Nanobody mutations against a Legionella coiled-coil protein

The starting design was a 113-residue nanobody that sat against the helices of a coiled-coil protein from Legionella, making most of its contacts through CDR2. All structures and changes in binding described here were computed, and none was measured. Residues are numbered sequentially along each chain, without an antibody numbering scheme.

Target (possibly one domain of the protein): MSVINIKPISEIYLRVRGELKLLKIALVKKDLKKIMRHRTTLHSLTTDFEISLKNNEKDLLIHYRIKEASKSLLMLVQSTLHTASHYLSMNLSCL

Starting nanobody: QVQLVESGGGLVQPGRSLRLSCAASGYDISSRVSAWYRQAPGKQRELVASIWISGLTIYADSVKGRFTISRDNGKNTVYLQMNSLKPEDTAVYYCNVGGGEYWGQGTQVTVSS

The predicted pose of the binder on its target:
């Protein structure tokens, strides 16, 4: 059983958190262009995070310790994407 | 283009089970997150469960241990198995894919003694 390397997971985790913050700021400022951009980037980073989770799932100890942080992060991603999608659907009349 | 067809709702007694289905067309459910939300009268819509492309599942605290989200990529369908139903589970249940991008019309679940 190989030892899981959590360094790449923590780096991607921080990138997702950073993009969440930027999207939340864009939502507060009602900046449609930044909301669209950061939503797209957040989707991409979240996919990278999910791939990293899958590639490292063989280490049972690391999976147990990472699970709560991952669930918390993905709940925030889902909530923020939901808010962004709702805002865009109400404010993009020409698309 | 994209259609989400929900089924499986109904009126049931407390303690019984229901299985909701959300069949997607025009969209590949394996490519992004799928979720079930619910909205009771006078309340905000809330997340019930989600299943992510990694296979990770997330549940609201109120349904943990009773509800199970799953998917069948071959049938392009997302399921919500609801066991040990309670009156407080009464709501319209909505299927959602793509992190809020597409929604079904909703299916009513009523749990009443």
């Amino acid at each position: 059983m190989s030892v899981i390397n959590i360094k790449p997971i923590s780096e991607i985790y921080l990138r997702v958190r950073g993009e969440l913050k930027l999207l939340k700021i864009a939502l507060v400022k009602k900046d449609l262009k930044k909301i669209m951009r950061h939503r797209t980037t957040l989707h991409s980073l979240t996919t990278d995070f999910e791939i990293s989770l899958k590639n490292n799932e063989k280490d049972l100890l690391i999976h147990y310790r990472i699970k709560e942080a991952s669930k918390s992060l993905l709940m925030l991603v889902q909530s923020t994407l939901h808010t962004a999608s709702h805002y865009l659907s109400m404010n993009l009349s020409c698309l | 283009q994209v259609q989400l067809v929900e089924s499986g709702g109904g009126l049931v007694q407390p303690g019984r089970s229901l299985r909701l289905s959300c069949a997607a067309s025009g969209y590949d459910i394996s490519s992004r997150v799928s979720a079930w939300y619910r909205q009771a009268p006078g309340k905000q819509r809330e997340l019930v469960a989600s299943i992510w492309i990694s296979g990770l599942t997330i549940y609201a605290d109120s349904v943990k241990g009773r509800f199970t989200i799953s998917r069948d990529n071959g049938k392009n369908t997302v399921y919500l198995q609801m066991n040990s139903l309670k009156p407080e589970d009464t709501a319209v249940y909505y299927c959602n894919v793509g992190g809020g991008e597409y929604w079904g019309q909703g299916t009513q679940v009523t749990v009443s003694s």

In CDR2, Trp52 lay against the target's Thr46, Glu50, Leu74, Val77 and Gln78. Ser50 hydrogen-bonded to target Gln78, and Ile53 and Ser54 to target Glu50, while Leu56 and Ile58 rested on target Lys71. Elsewhere, the binder's Arg32, Leu47, Gly99 and Trp103 met the target's His43, Gln78, Ser85 and His82, respectively. Each variant was made from, and compared with, the best design so far, called the template.

S50Y+W52N+L56T was predicted to bind far worse than the starting design. The variant could not be placed reliably on the target, so its contacts were unknown. It had replaced the broad ring of Trp52 with a small amide, shortened Leu56 and put a bulky tyrosine where Ser50 had bonded to target Gln78. Any of these could have contributed.

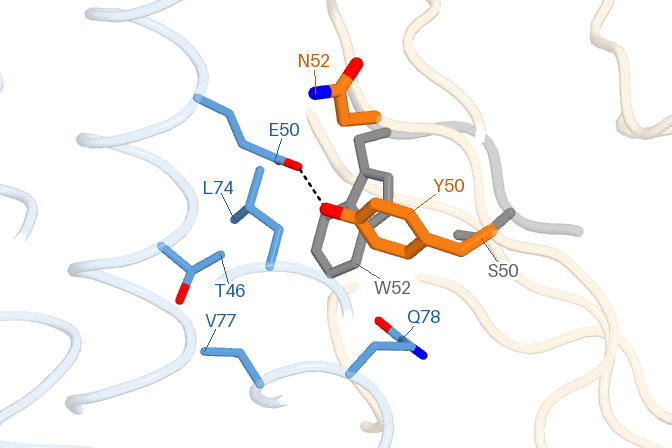
W52N and S50Y near target Thr46, Glu50, Leu74 and Gln78, with old side chains in gray, new ones in orange and target residues in blue. Throughout, dashed lines are the polar contacts of just the one model drawn; some don't hold up in repeat predictions, and the text doesn't count them.

L56F alone also gave worse predicted binding. The leucine had leaned on target Lys71, whose long hydrocarbon stem can pack with an aliphatic side chain. A rigid phenyl ring may have fitted less easily in this template, but there was no dependable structure to show why.

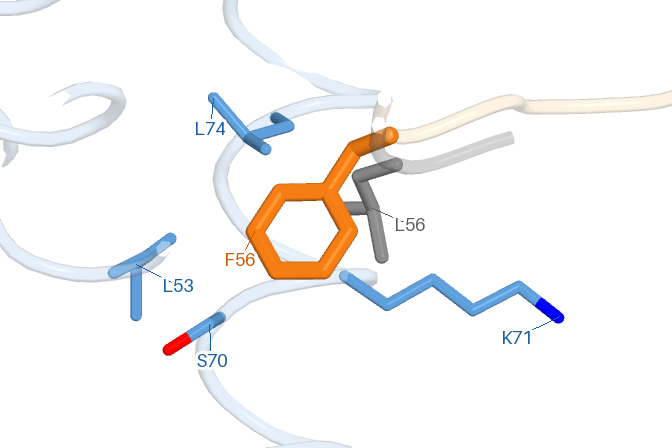
L56F beside target Leu53, Ser70, Lys71 and Leu74.

R32T+G99W+G100E was predicted to bind better. Thr32 gave up the arginine's contact with target His43, but Trp99 hydrogen-bonded to that histidine and packed against it, Thr46 and Leu81, replacing the glycine's backbone bond to Ser85. Glu100 added a hydrogen bond to target His82 and lay against Ser85. The new CDR3 side chains plausibly covered surface that glycines had left open, and all three mutations entered the template.

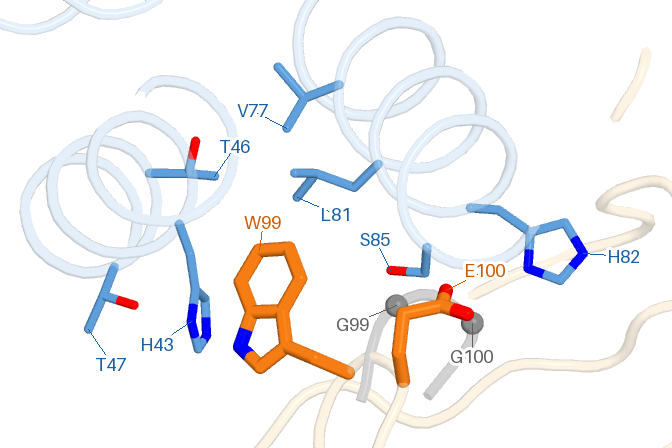
G99W and G100E with target His43, Thr46, Leu81, His82 and Ser85.

With the reversion E100G, predicted binding became worse. Glycine only grazed target His82, losing the glutamate's hydrogen bond and packing, and the binder's Tyr37 and Leu56 lost contact with target His82 and Lys67, respectively. Glu100 therefore appeared useful in this setting, and the template kept it.

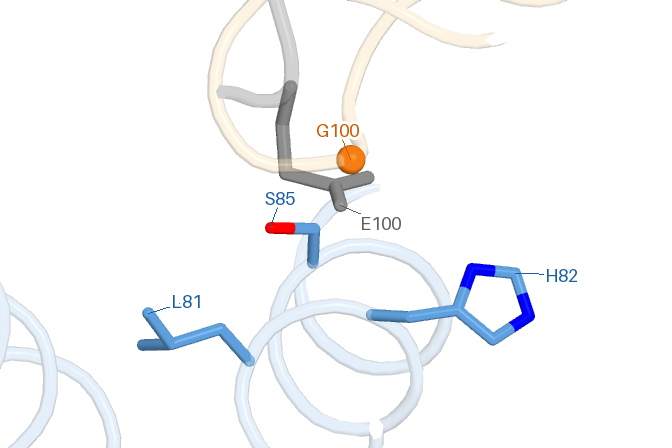
E100G next to target Leu81, His82 and Ser85.

S50G+L56F+T57R was predicted to bind far worse. Phe56 reached more of the target than leucine had, adding Leu53, Ser70 and Leu74, while Arg57 stayed marginal. However, Gly50 could not keep the serine's hydrogen bond to target Gln78, and Trp52 and Ile58 came away from target Thr46 and Leu74. These losses may have outweighed the gains, which included a bond from binder Tyr37 to Gln78.

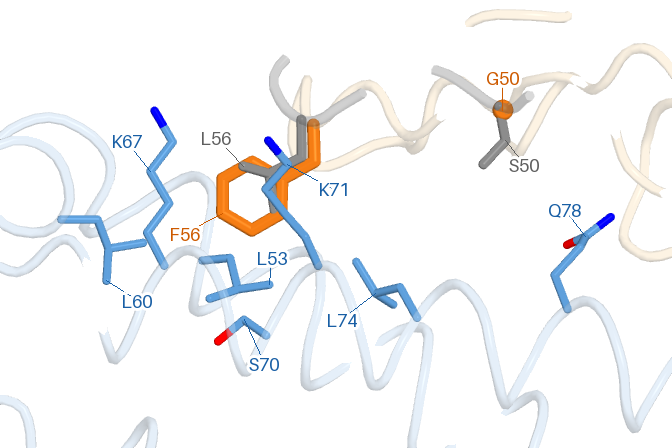
L56F and S50G among target Leu53, Lys67, Ser70, Lys71, Leu74 and Gln78.

I53T+T57I left predicted binding about the same and was not carried forward. Thr53 kept the backbone hydrogen bond to target Glu50 and exchanged the isoleucine's packing for a further hydrogen bond to that residue, perhaps an even trade. Binder position 57 hardly reached target Lys71 with either side chain.

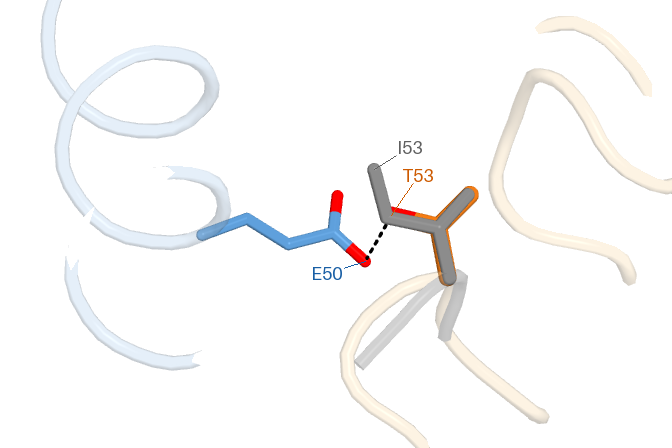
I53T beside target Glu50.

S50T was predicted to bind worse. Threonine preserved the hydrogen bond to target Gln78 and added packing there, but the binder's Trp52, Ile58 and Trp103 lost their respective contacts with target Thr46, Leu74 and His82. The extra methyl group may have nudged the surrounding interface out of place, a cost that even a conservative mutation can carry.

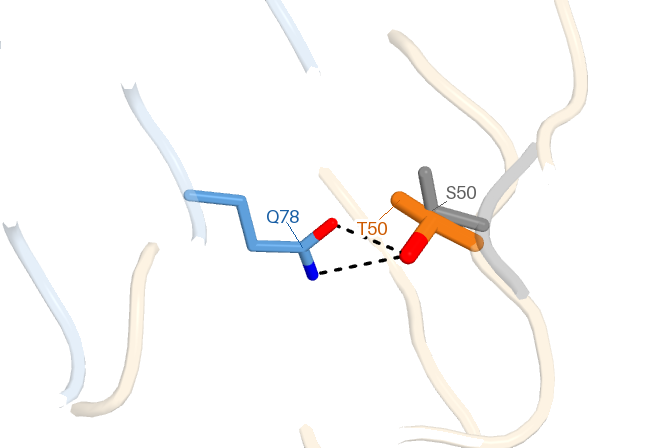
S50T beside target Gln78.

For L56N+I58D+E100A, the prediction was far worse binding, and no trustworthy pose emerged. In the template, Leu56 and Ile58 had together covered target Lys67, Lys71, Leu74 and Met75. Short polar side chains probably suited those lysine stems and hydrophobic residues poorly, and alanine also removed the group that had bonded to target His82.

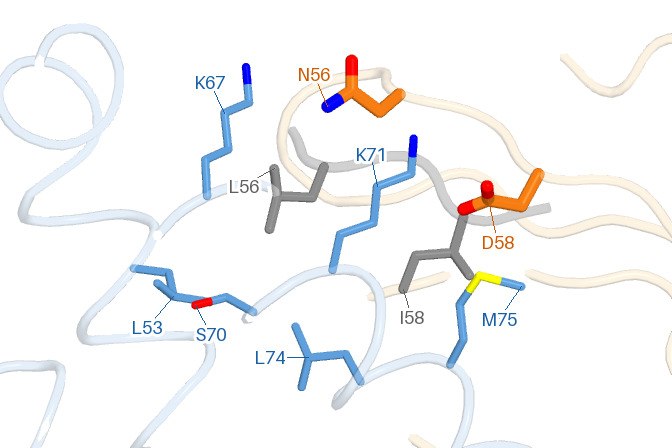
I58D and L56N near target Lys67, Lys71, Leu74 and Met75.

S54N+T57S+E100P was likewise predicted to bind far worse. Ser54 had touched target Leu53 in this template, and Glu100 had engaged target His82 and Ser85. Proline lacks the carboxylate and restricts the backbone, which might have distorted CDR3, but the variant's placement was too uncertain to identify a cause.

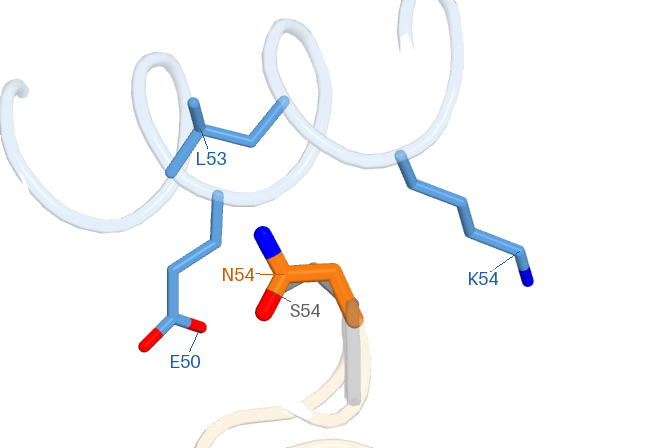
S54N with target Glu50, Leu53 and Lys54.

V33L+L56E+T57K made predicted binding far worse. Glu56 formed a salt bridge with target Lys71 but lacked the leucine's contact with Lys67, while Leu33 remained peripheral and Lys57 found no lasting partner. Meanwhile, the binder's Trp52 left target Thr46, Glu50 and Gln78 for Lys71 and Met75. The new charge pair apparently did not make up for this rearrangement.

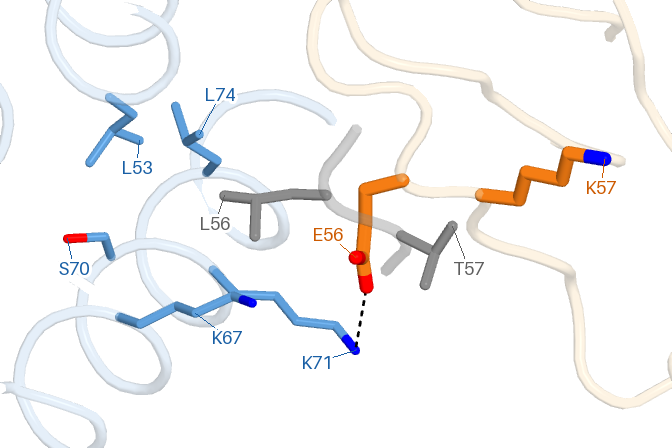
L56E and T57K near target Lys67, Ser70, Lys71 and Leu74.

S50K+L56F+E100M was predicted to bind far worse, with no well-defined position on the target. A long, charged lysine may not have fitted where the small Ser50 had met target Gln78, and methionine was unlikely to reproduce the bond from Glu100 to target His82. Neither effect could be separated from that of Phe56.

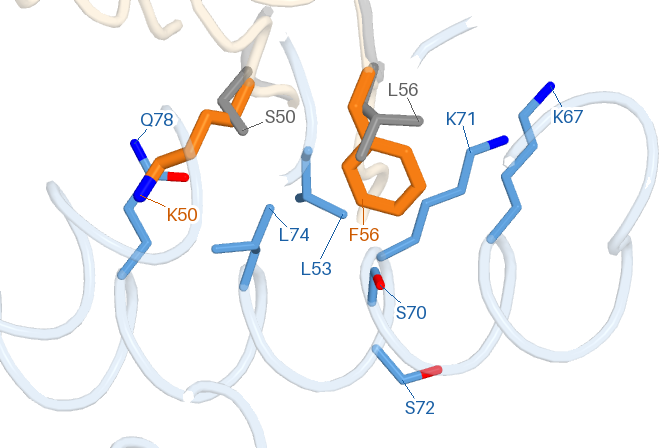
L56F and S50K, with the variant laid onto the earlier design's pose, near target Leu53, Lys71, Leu74 and Gln78.

W52F+E100G was predicted to bind better and became the template. The smaller Phe52 kept target Glu50 and Leu74 but released Thr46 and Gln78, while the binder's Trp99 gained packing on target Val77 and Gln78. Gly100 again only brushed target His82. Because E100G alone had been unfavorable in the same template, the gain pointed to W52F, possibly because the smaller ring let Trp99 settle more fully against the target.

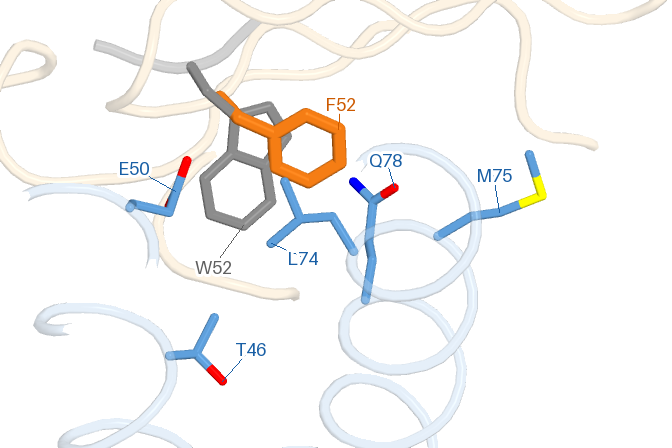
W52F among target Thr46, Glu50, Leu74, Met75 and Gln78.

Predicted binding was far worse for S50H+S54L, and the complex could not be modelled with confidence. Both serines had made hydrogen bonds in the template, Ser50 to target Gln78 and Ser54 to target Glu50. Larger side chains without hydroxyls probably disrupted one or both of these close polar contacts.

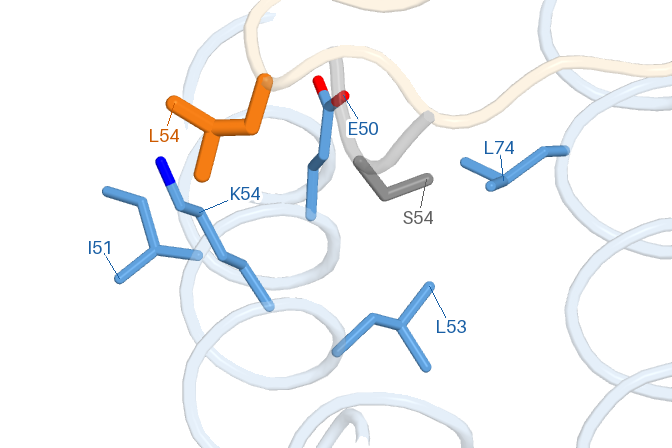
S54L near target Glu50, Ile51, Leu53 and Lys54.

L56Y was predicted to bind better and was carried forward. Where leucine had rested on target Lys67 and Lys71, tyrosine lay against Leu53, Lys54, Glu57 and Leu74. The binder's Ser54 lost some packing but gained a hydrogen bond to the backbone of target Glu50, and Phe52 reached target Gln78. A ring with a polar tip plausibly suited this mix of hydrophobic and charged residues. Phenylalanine had been tried only in earlier templates, so the hydroxyl alone could not be credited.

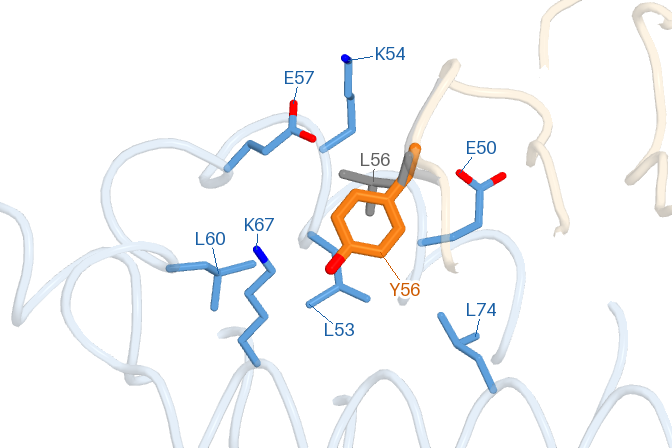
L56Y, with the old binder laid onto the new pose, among target Leu53, Lys54, Glu57, Lys67 and Leu74.

I53F+Y59F led to far worse predicted binding. Phe53 kept the backbone bond to target Glu50 and added packing on Glu50, Ile51 and Lys54, but Phe59 lost the tyrosine's backbone hydrogen bond to target Lys71. The binder's Ser54 also lost its bond to the Glu50 backbone. Since both lost bonds involved backbone atoms, CDR2 may have shifted, though either mutation could have been responsible.

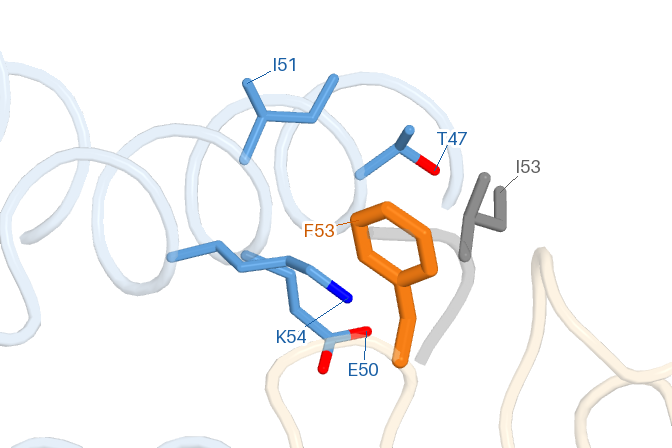
I53F with target Thr47, Glu50, Ile51 and Lys54.

G55K was predicted to bind far worse. Glycine and lysine both only skimmed target Lys54, so direct contact explained little. Next door, the binder's Ser54 lost its bond to the backbone of target Glu50 and its packing on Ile51. The loop may have needed glycine's backbone freedom, or the added positive charge may have been repelled by Lys54.

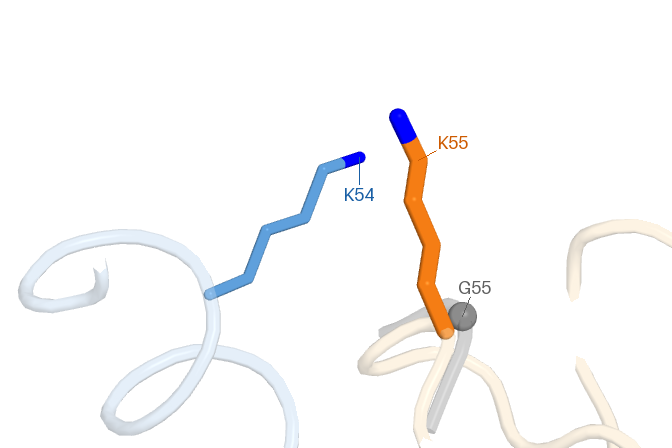
G55K, with the old binder laid onto the new pose, beside target Lys54.

The best design overall was R32T+W52F+L56Y+G99W, with position 100 back at its original glycine. It was predicted to bind far better than the starting nanobody, and its interface was modelled with confidence.

Final nanobody: QVQLVESGGGLVQPGRSLRLSCAASGYDISSTVSAWYRQAPGKQRELVASIFISGYTIYADSVKGRFTISRDNGKNTVYLQMNSLKPEDTAVYYCNVGWGEYWGQGTQVTVSS

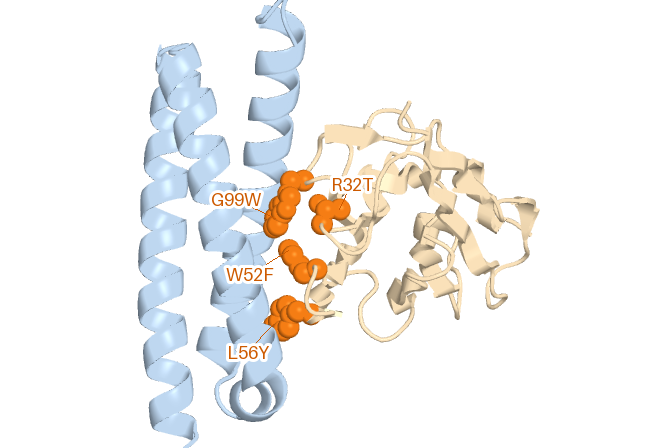
The whole final complex, with the target in pale blue, the binder in pale orange and the side chains that differ from the start as orange spheres.

Against this target, the predictions favored aromatic side chains at three binder positions. Phe52 sat on target Glu50, Leu74 and Gln78 and was preferred to tryptophan. Tyr56 covered the mixed patch of target Leu53, Lys54, Glu57 and Leu74. Trp99 spanned target His43, Thr46, Val77, Gln78 and Leu81, although its contribution was never separated from that of R32T. Glutamate at binder position 100 helped alongside Trp52 but was not tried with Phe52.

Around those rings, the predictions favored small residues and an undisturbed CDR2: serine at 50 for target Gln78, serine at 54 for target Glu50, and glycine at 55. The best design also kept the hydrophobic Ile58 on target Lys71 and Leu74, and backbone bonds from positions 53 and 59. The case was clearest at 50 and 55, where single mutations made predicted binding worse. Bulk at 53 or 54 and acidic side chains at 56 or 58 also looked best avoided, though these were tested only in combinations. Extra packing or a new salt bridge was not enough to improve predicted binding in several variants whose neighboring CDR2 contacts slipped.